# Fitting a minibinder to a fructosamine kinase family protein

A cysteine sits in a loop of the target, a fructosamine kinase family protein from Gammaproteobacteria. Neighbouring strand and helix surfaces complete the site for a 63-residue minibinder. All structures and binding outcomes here are computed, not measured.

Target sequence: SNETVQGWRNLAQQLALLHKQHTQAMYGFDWDNSLGSTAQPNKWQANWSSFFSEQRLGWQLQLLLEQGFGFGKIDSLVEKCRQRLQHYQPAPSLLHGDLWRGNVGFVADSPAVFDPACYYGDRETDIAFTTLFGRFPEQFYQTYQEIYPLDKTYTERQDLYNLYHVLNLAYLFRGAYLVQAQEMIKQLFY

Starting binder: MDEDKTIELSDGRRFRLDPEQAELFERVREDSESETATVSEGFLVLVFRLPDGSIVMLIFVER

Structure prediction before any mutation:
Amino acid sequence: SNETVQGWRNLAQQLALLHKQHTQAMYGFDWDNSLGSTAQPNKWQANWSSFFSEQRLGWQLQLLLEQGFGFGKIDSLVEKCRQRLQHYQPAPSLLHGDLWRGNVGFVADSPAVFDPACYYGDRETDIAFTTLFGRFPEQFYQTYQEIYPLDKTYTERQDLYNLYHVLNLAYLFRGAYLVQAQEMIKQLFY
Amino acid sequence: MDEDKTIELSDGRRFRLDPEQAELFERVREDSESETATVSEGFLVLVFRLPDGSIVMLIFVER
């Protein structure tokens, strides 16, 4: 690995500036894409709570149900998610969509990111995912915060946003991720 | 101080980068099969598809 402290600061700067480019009025993308090998829908919607609850959580819950794994009535879980986000309407940001250490590399202090699942959504989802498989170095978060501070309530949504990724891991790999998804759903909604 | 370099995108648009960013761009482009760029004033997002099917995204702020 050739990661450096300055490299992580540079990534944070680049990501914060990417997130500040609010060029779309709605959430979504012009085409559906993939989160890893999993289809990711991106139909344009004007409401974040509906977009995330339906096209992110509901989508993954449906994929899991088709494999025989249920976590409760999907419509009920989607509505609980919508209610958690119902008055929250972040400016749409262009996201990486799959930002974790395995998708970051460096040439000297210049970062490159890999295999994005891009769409316009809440920038907090990119930041939340950086914490799921071991946090990025603290210098990344410090620099990001200096350039584009997170909302004071961000930590209330971190686990909700990471549930999307845990559900995808459960869909792909089963095992302990199924248990983790169940535990997160219990904590978030019950 | 190393001088900024002007890169030329595949569609002919030009963008100024510092030397490290320019080197990263050239290394990734040399290996890539395709290049897509979104250019805003002072800001460049490049997406390259590599032969093994992977995608590299470079996010540059113009110098």

Each candidate applies the binder edits in its heading to the running best, initially the starting binder, and is compared with it.

## R to Q at position 27, M to L at position 57

Problem: The binder's R27, in its first helix, rests against target V107. M57, in its fifth strand, contacts target L18, V113, P116 and C118. Briefly, what do these edits do to binding?

Solution: They are predicted to impair it greatly, and are dropped. No reliable complex emerges. Branched leucine may fit poorly where flexible methionine does well, though either edit could be responsible.

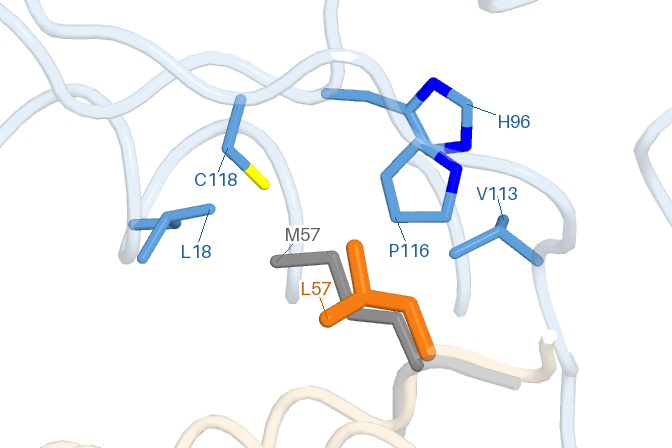
M to L at position 57 near target L18, V113, P116 and C118, with the old side chain gray, the new orange and target residues blue. Throughout, dashed lines are the polar contacts of just the one model drawn; only those that persist from model to model count as bonds in the text.

## V to F at position 47, I to K at position 55

Problem: The binder's V47, in strand four, has no lasting target contact. I55, in strand five, hydrogen-bonds through its backbone to target D115 and touches P116. Is binding tightened or loosened?

Solution: Tightened, by the look of the prediction, making this the running best. F47 reaches target P116 and C118, while K55 keeps the D115 bonds but leaves P116. The ring plausibly covers nonpolar surface beyond valine's reach.

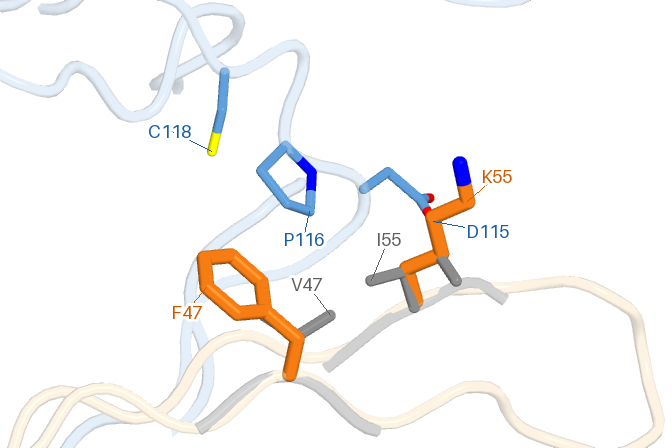
V to F at position 47 and I to K at position 55, beside target D115, P116 and C118.

## F to M at position 47, I to S at position 59

Problem: The binder's F47 covers target P116 and C118. I59, in strand five, lies against target Q14 and bonds to it through its backbone. Do these edits reduce affinity?

Solution: Yes, predicted affinity falls sharply, and both are dropped. The binder finds no dependable placement, perhaps because both edits give up nonpolar bulk.

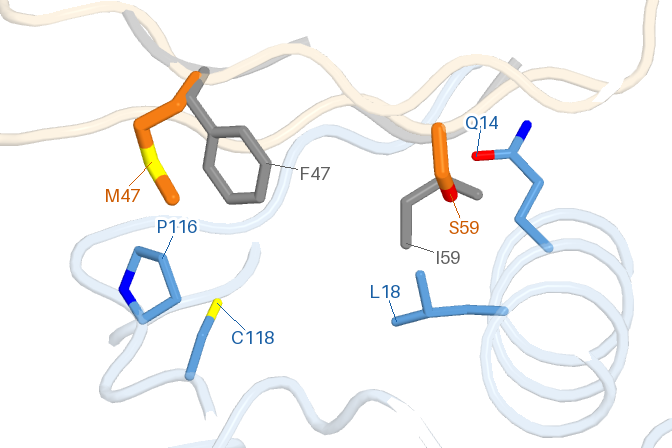
F to M at position 47 and I to S at position 59, near target Q14, L18, P116 and C118.

## R to D at position 27, F to I at position 60

Problem: The binder's R27 leans on target V107, and F60, in strand five, grazes target S110. Could these edits boost binding?

Solution: No, the prediction is weaker binding, so the running best stands. Neither new residue holds a target contact. Aspartate is probably too short to replace arginine's reach.

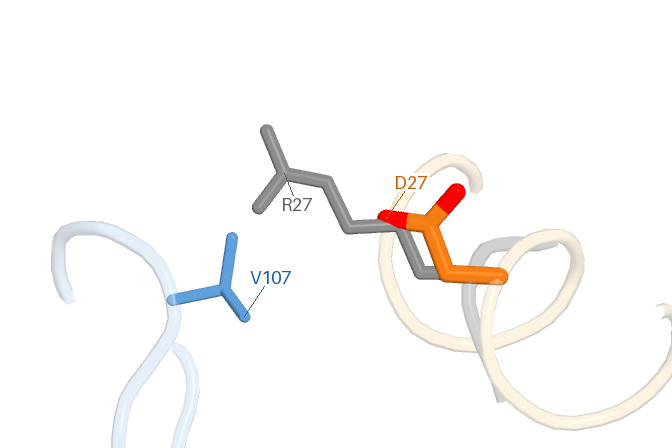
R to D at position 27, beside target V107.

## E to D at position 41, F to V at position 43

Problem: The binder's loop residue E41 makes no lasting contact. F43, in strand four, meets target helix residues L17, L18 and Q21. True or false: these edits strengthen binding.

Solution: True, predicted binding improves, and this becomes the running best. V43 keeps all three partners, D41 brushes target Q21, and binder S40 now touches it too. A smaller side chain at 43 may let this region settle closer.

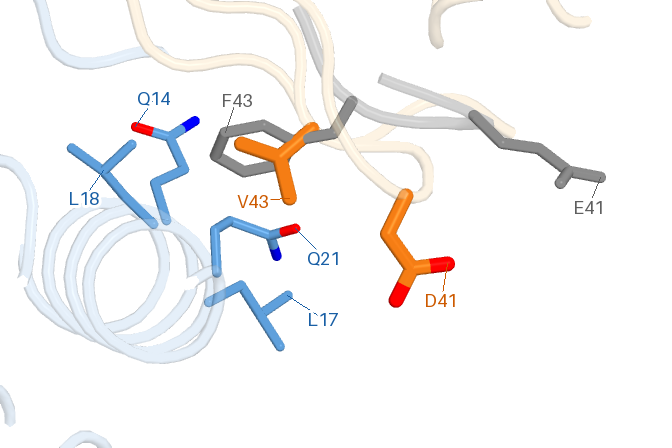
E to D at position 41 and F to V at position 43, near target Q14, L17, L18 and Q21.

## Q to Y at position 21, V to F at position 45

Problem: The binder's helical Q21 skims target Q14 and S110, and V45, in strand four, skims target L18. Should these edits go forward?

Solution: No, they are predicted to undermine binding badly. No convincing complex forms, possibly because one or both rings lack room.

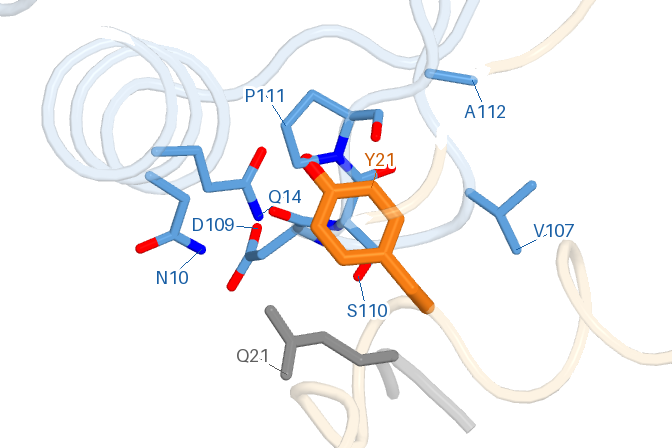
Q to Y at position 21, laid onto the earlier design's pose, near target Q14, V107, S110 and A112.

## E to D at position 20, Q to E at position 21

Problem: The binder's helical E20 touches target A108 and bonds to the backbone of D109, close to that residue's like charge. Binder Q21 grazes target Q14 and S110. Briefly, the effect on binding?

Solution: Essentially none is predicted, and the running best stays. D20 loses the hydrogen bond but keeps the A108 contact and the nearby like charge, while E21 still grazes the same residues. That bond seems dispensable.

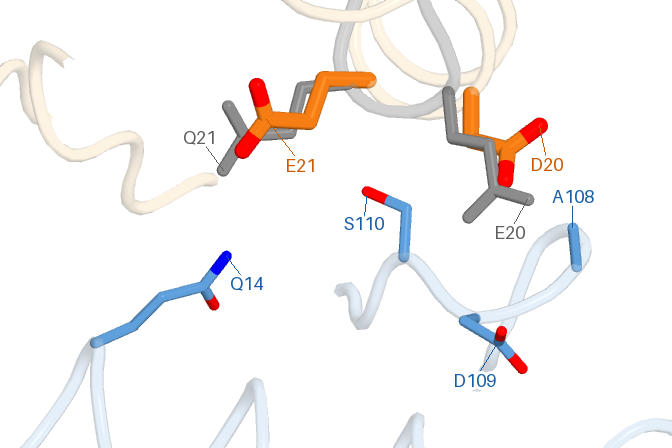
E to D at position 20 and Q to E at position 21, near target Q14, A108, D109 and S110.

## D to E at position 41, K to I at position 55

Problem: The binder's D41 brushes target Q21, and K55 bonds through its backbone to target D115. With both reverted, is binding tightened or loosened?

Solution: Seemingly neither in the prediction, so D41 and K55 stay. E41 still brushes target Q21, and I55 keeps the bonds and regains P116. This suggests that the earlier gains owe more to binder F47 and V43.

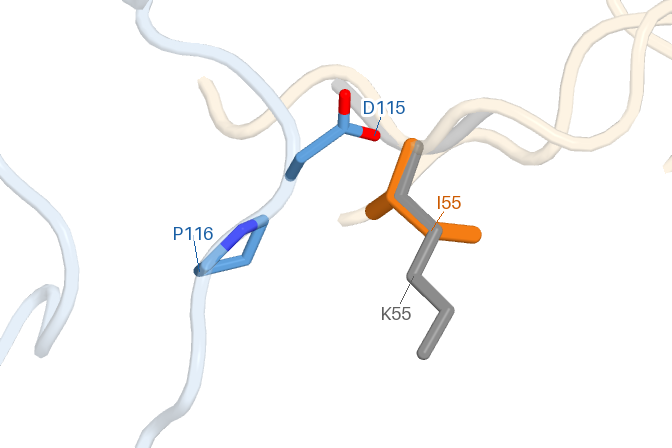
K to I at position 55, beside target D115 and P116.

## E to R at position 20, L to F at position 58

Problem: The binder's E20 sits by target A108 and D109, and L58, in strand five, rests on target A112. Do these edits reduce affinity?

Solution: Yes, computed affinity drops steeply, and both are rejected. R20 forms a salt bridge with target D109 and F58 still meets A112, but binder L24 loses A112 and R27 loses V107. The larger ring may push the binder's helix away.

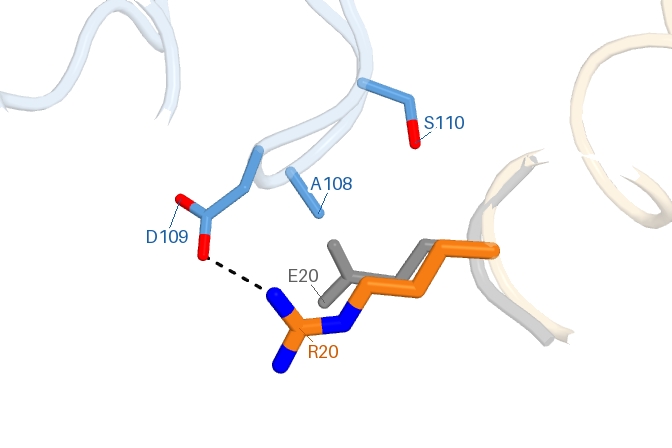
E to R at position 20, near target A108, D109 and S110.

## S to D at position 40, V to E at position 56

Problem: The binder's S40, in strand three, touches and hydrogen-bonds to target Q21. V56, in strand five, lies against target F114. Could these edits boost binding?

Solution: No, much weaker binding is expected, and neither is kept. D40 bonds to target Q21 through its backbone, and E56 still meets F114. A charge against that nonpolar ring is a plausible cost.

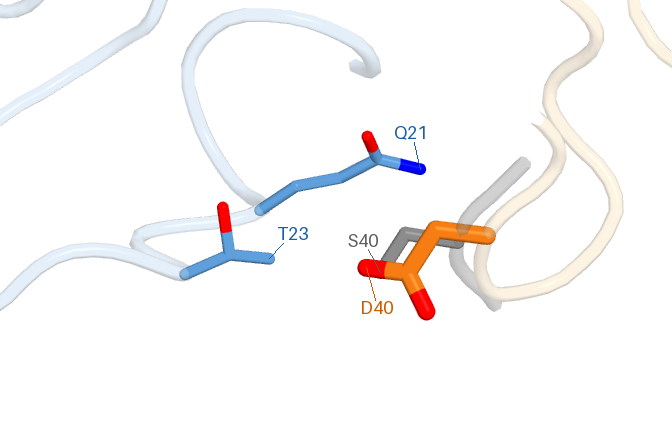
S to D at position 40, near target Q21 and T23.

## V to E at position 45, K to F at position 55

Problem: The binder's V45 lightly touches target L18, and K55 bonds to target D115. True or false: these edits strengthen binding.

Solution: False; predicted binding gets far weaker, and both are discarded. F55 keeps the backbone bonds and E45 presses on target L18, but binder S40, V43 and M57 lose target Q21, L18 and C118, respectively. Burying a carboxylate beside leucine may unsettle the interface.

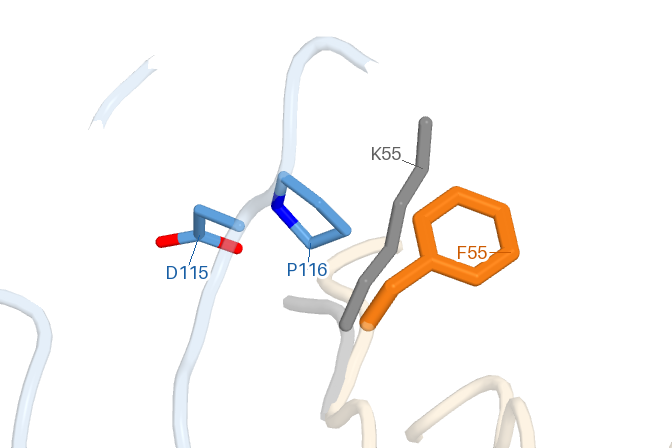
K to F at position 55, beside target D115 and P116.

## V to W at position 56, L to F at position 58

Problem: The binder's V56 and L58 rest on target strand residues F114 and A112, respectively. Should these edits go forward?

Solution: No, they are predicted to weaken binding severely. W56 reaches both target residues and F58 keeps A112, yet binder L24 loses S110 and A112, and R27 loses V107. Helix contacts vanish in both F58 candidates, which points toward crowding.

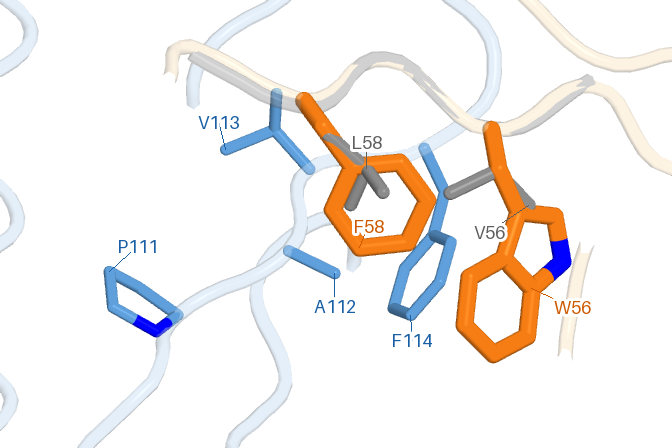
V to W at position 56 and L to F at position 58, along target P111, A112, V113 and F114.

## M to V at position 57, I to V at position 59

Problem: The binder's M57 contacts target H96, V113, P116 and C118, with a backbone bond to V113. I59 meets target Q14 and L18. Briefly, the effect on binding?

Solution: A large impairment is predicted, so neither is kept. No trustworthy arrangement appears. Two shorter side chains probably leave this largely nonpolar surface underfilled.

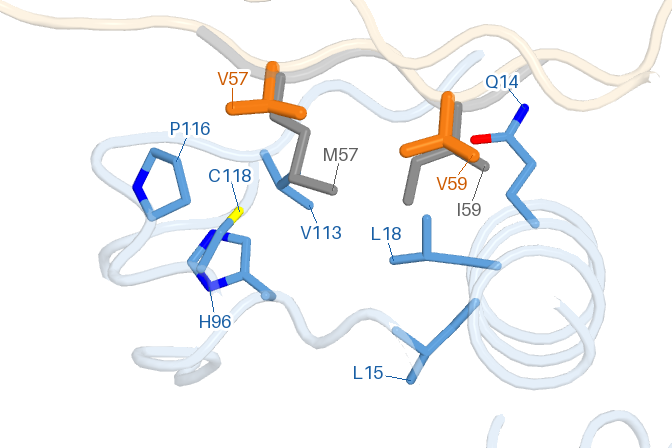
M to V at position 57 and I to V at position 59, near target Q14, L18, H96, V113, P116 and C118.

## S to T at position 40, V to W at position 45

Problem: The binder's S40 bonds to target Q21, and V45 just reaches target L18. Is binding tightened or loosened?

Solution: Greatly loosened, by the look of the model, and the running best stands. W45 contacts target L18, Q21 and L94, but T40 trades Q21 for T23, and binder V43 loses L18. Tryptophan may win its contacts by displacing its neighbours.

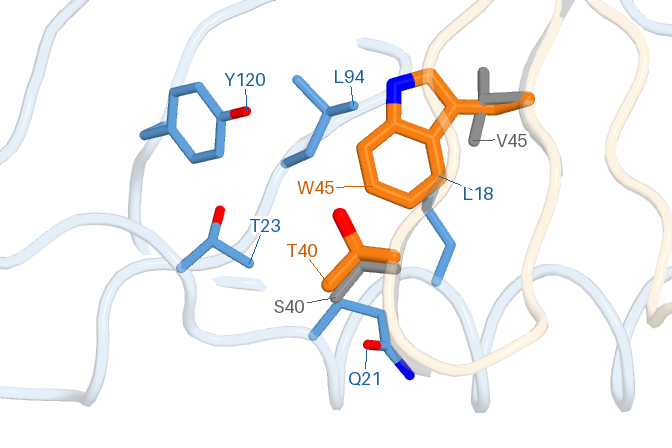
S to T at position 40 and V to W at position 45, near target L18, Q21, T23 and L94.

## D to S at position 41, I to H at position 59

Problem: The binder's D41 skims target Q21, while I59 lies against target Q14 and L18. Do these edits reduce affinity?

Solution: Yes, predicted affinity falls a long way, and both are dropped. The model cannot place the binder reliably. Polar histidine may be a poor match for target L18.

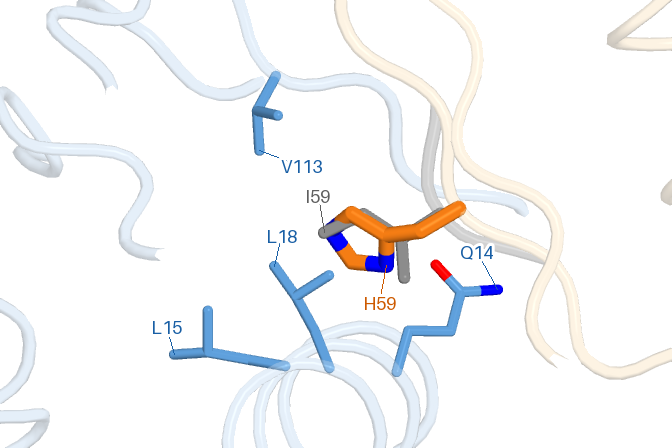
I to H at position 59, near target Q14, L15, L18 and V113.

## F to V at position 47, M to V at position 57

Problem: The binder's F47 and M57 both cover target P116 and C118, and M57 also reaches H96 and V113. Could these edits boost binding?

Solution: No, a large loss is predicted, and neither is kept. No credible complex results. The starting binder docks with V47, so losing methionine is the likelier cause.

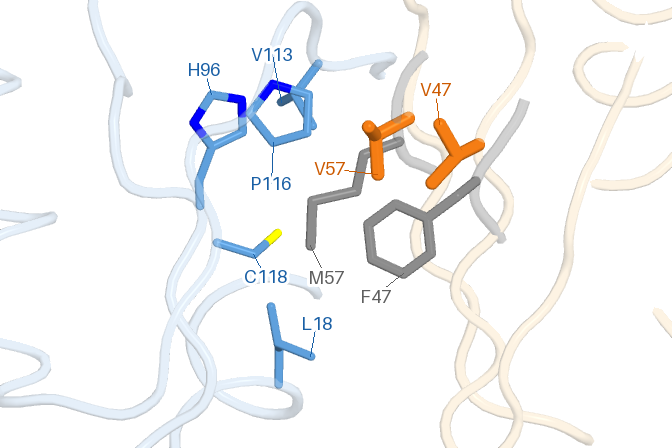
F to V at position 47 and M to V at position 57, near target L18, H96, V113, P116 and C118.

## E to S at position 20, D to Q at position 41

Problem: The binder's E20 touches target A108 and bonds to D109's backbone despite their like charges. D41 brushes target Q21. True or false: these edits strengthen binding.

Solution: True, predicted binding improves, and this becomes the running best. S20 only grazes target S110, while Q41 touches and hydrogen-bonds to target Q21. Binder S40 shifts to bond with that residue's backbone and with H22, though V43 loses L18. Relieved repulsion, the new bonds or both could explain the gain.

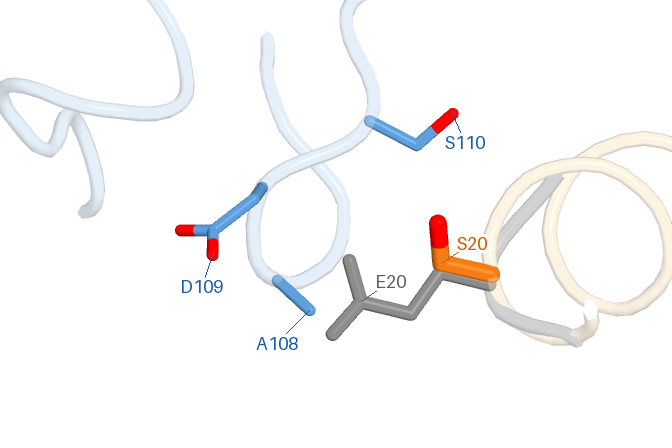
E to S at position 20, near target A108, D109 and S110.

## What this target wants

That last candidate is the overall best, predicted to bind far better than the start. It carries binder S20, Q41, V43, F47 and K55.

Final binder: MDEDKTIELSDGRRFRLDPSQAELFERVREDSESETATVSQGVLVLFFRLPDGSKVMLIFVER

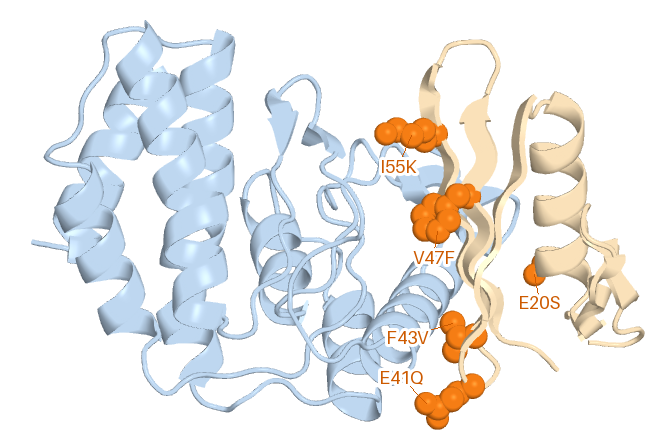
The whole final complex, with the target pale blue, the binder pale orange and side chains that differ from the start as orange spheres.

The predictions favor a binder strand that pairs with the target backbone, position 55 bonding to D115 and 57 to V113. Lysine and isoleucine both appear to serve at 55. Target P116 and C118 suit flexible methionine at 57 and an aromatic ring at 47, while target Q14 and L18 suit isoleucine at 59. Modest aliphatic residues at 56 and 58 meet target F114 and A112, leaving room for binder L24.

Around target L17, Q21 and H22, the predictions favor valines at 43 and 45 and neutral hydrogen-bonding residues at 40 and 41. Near target D109, a small uncharged residue at 20 appears to suffice.

They disfavor bulky rings or acidic side chains at 45 and 56, phenylalanine at 58, and the replacements tried for binder M57 and I59. Because the edits come in pairs, each single-position preference remains an inference.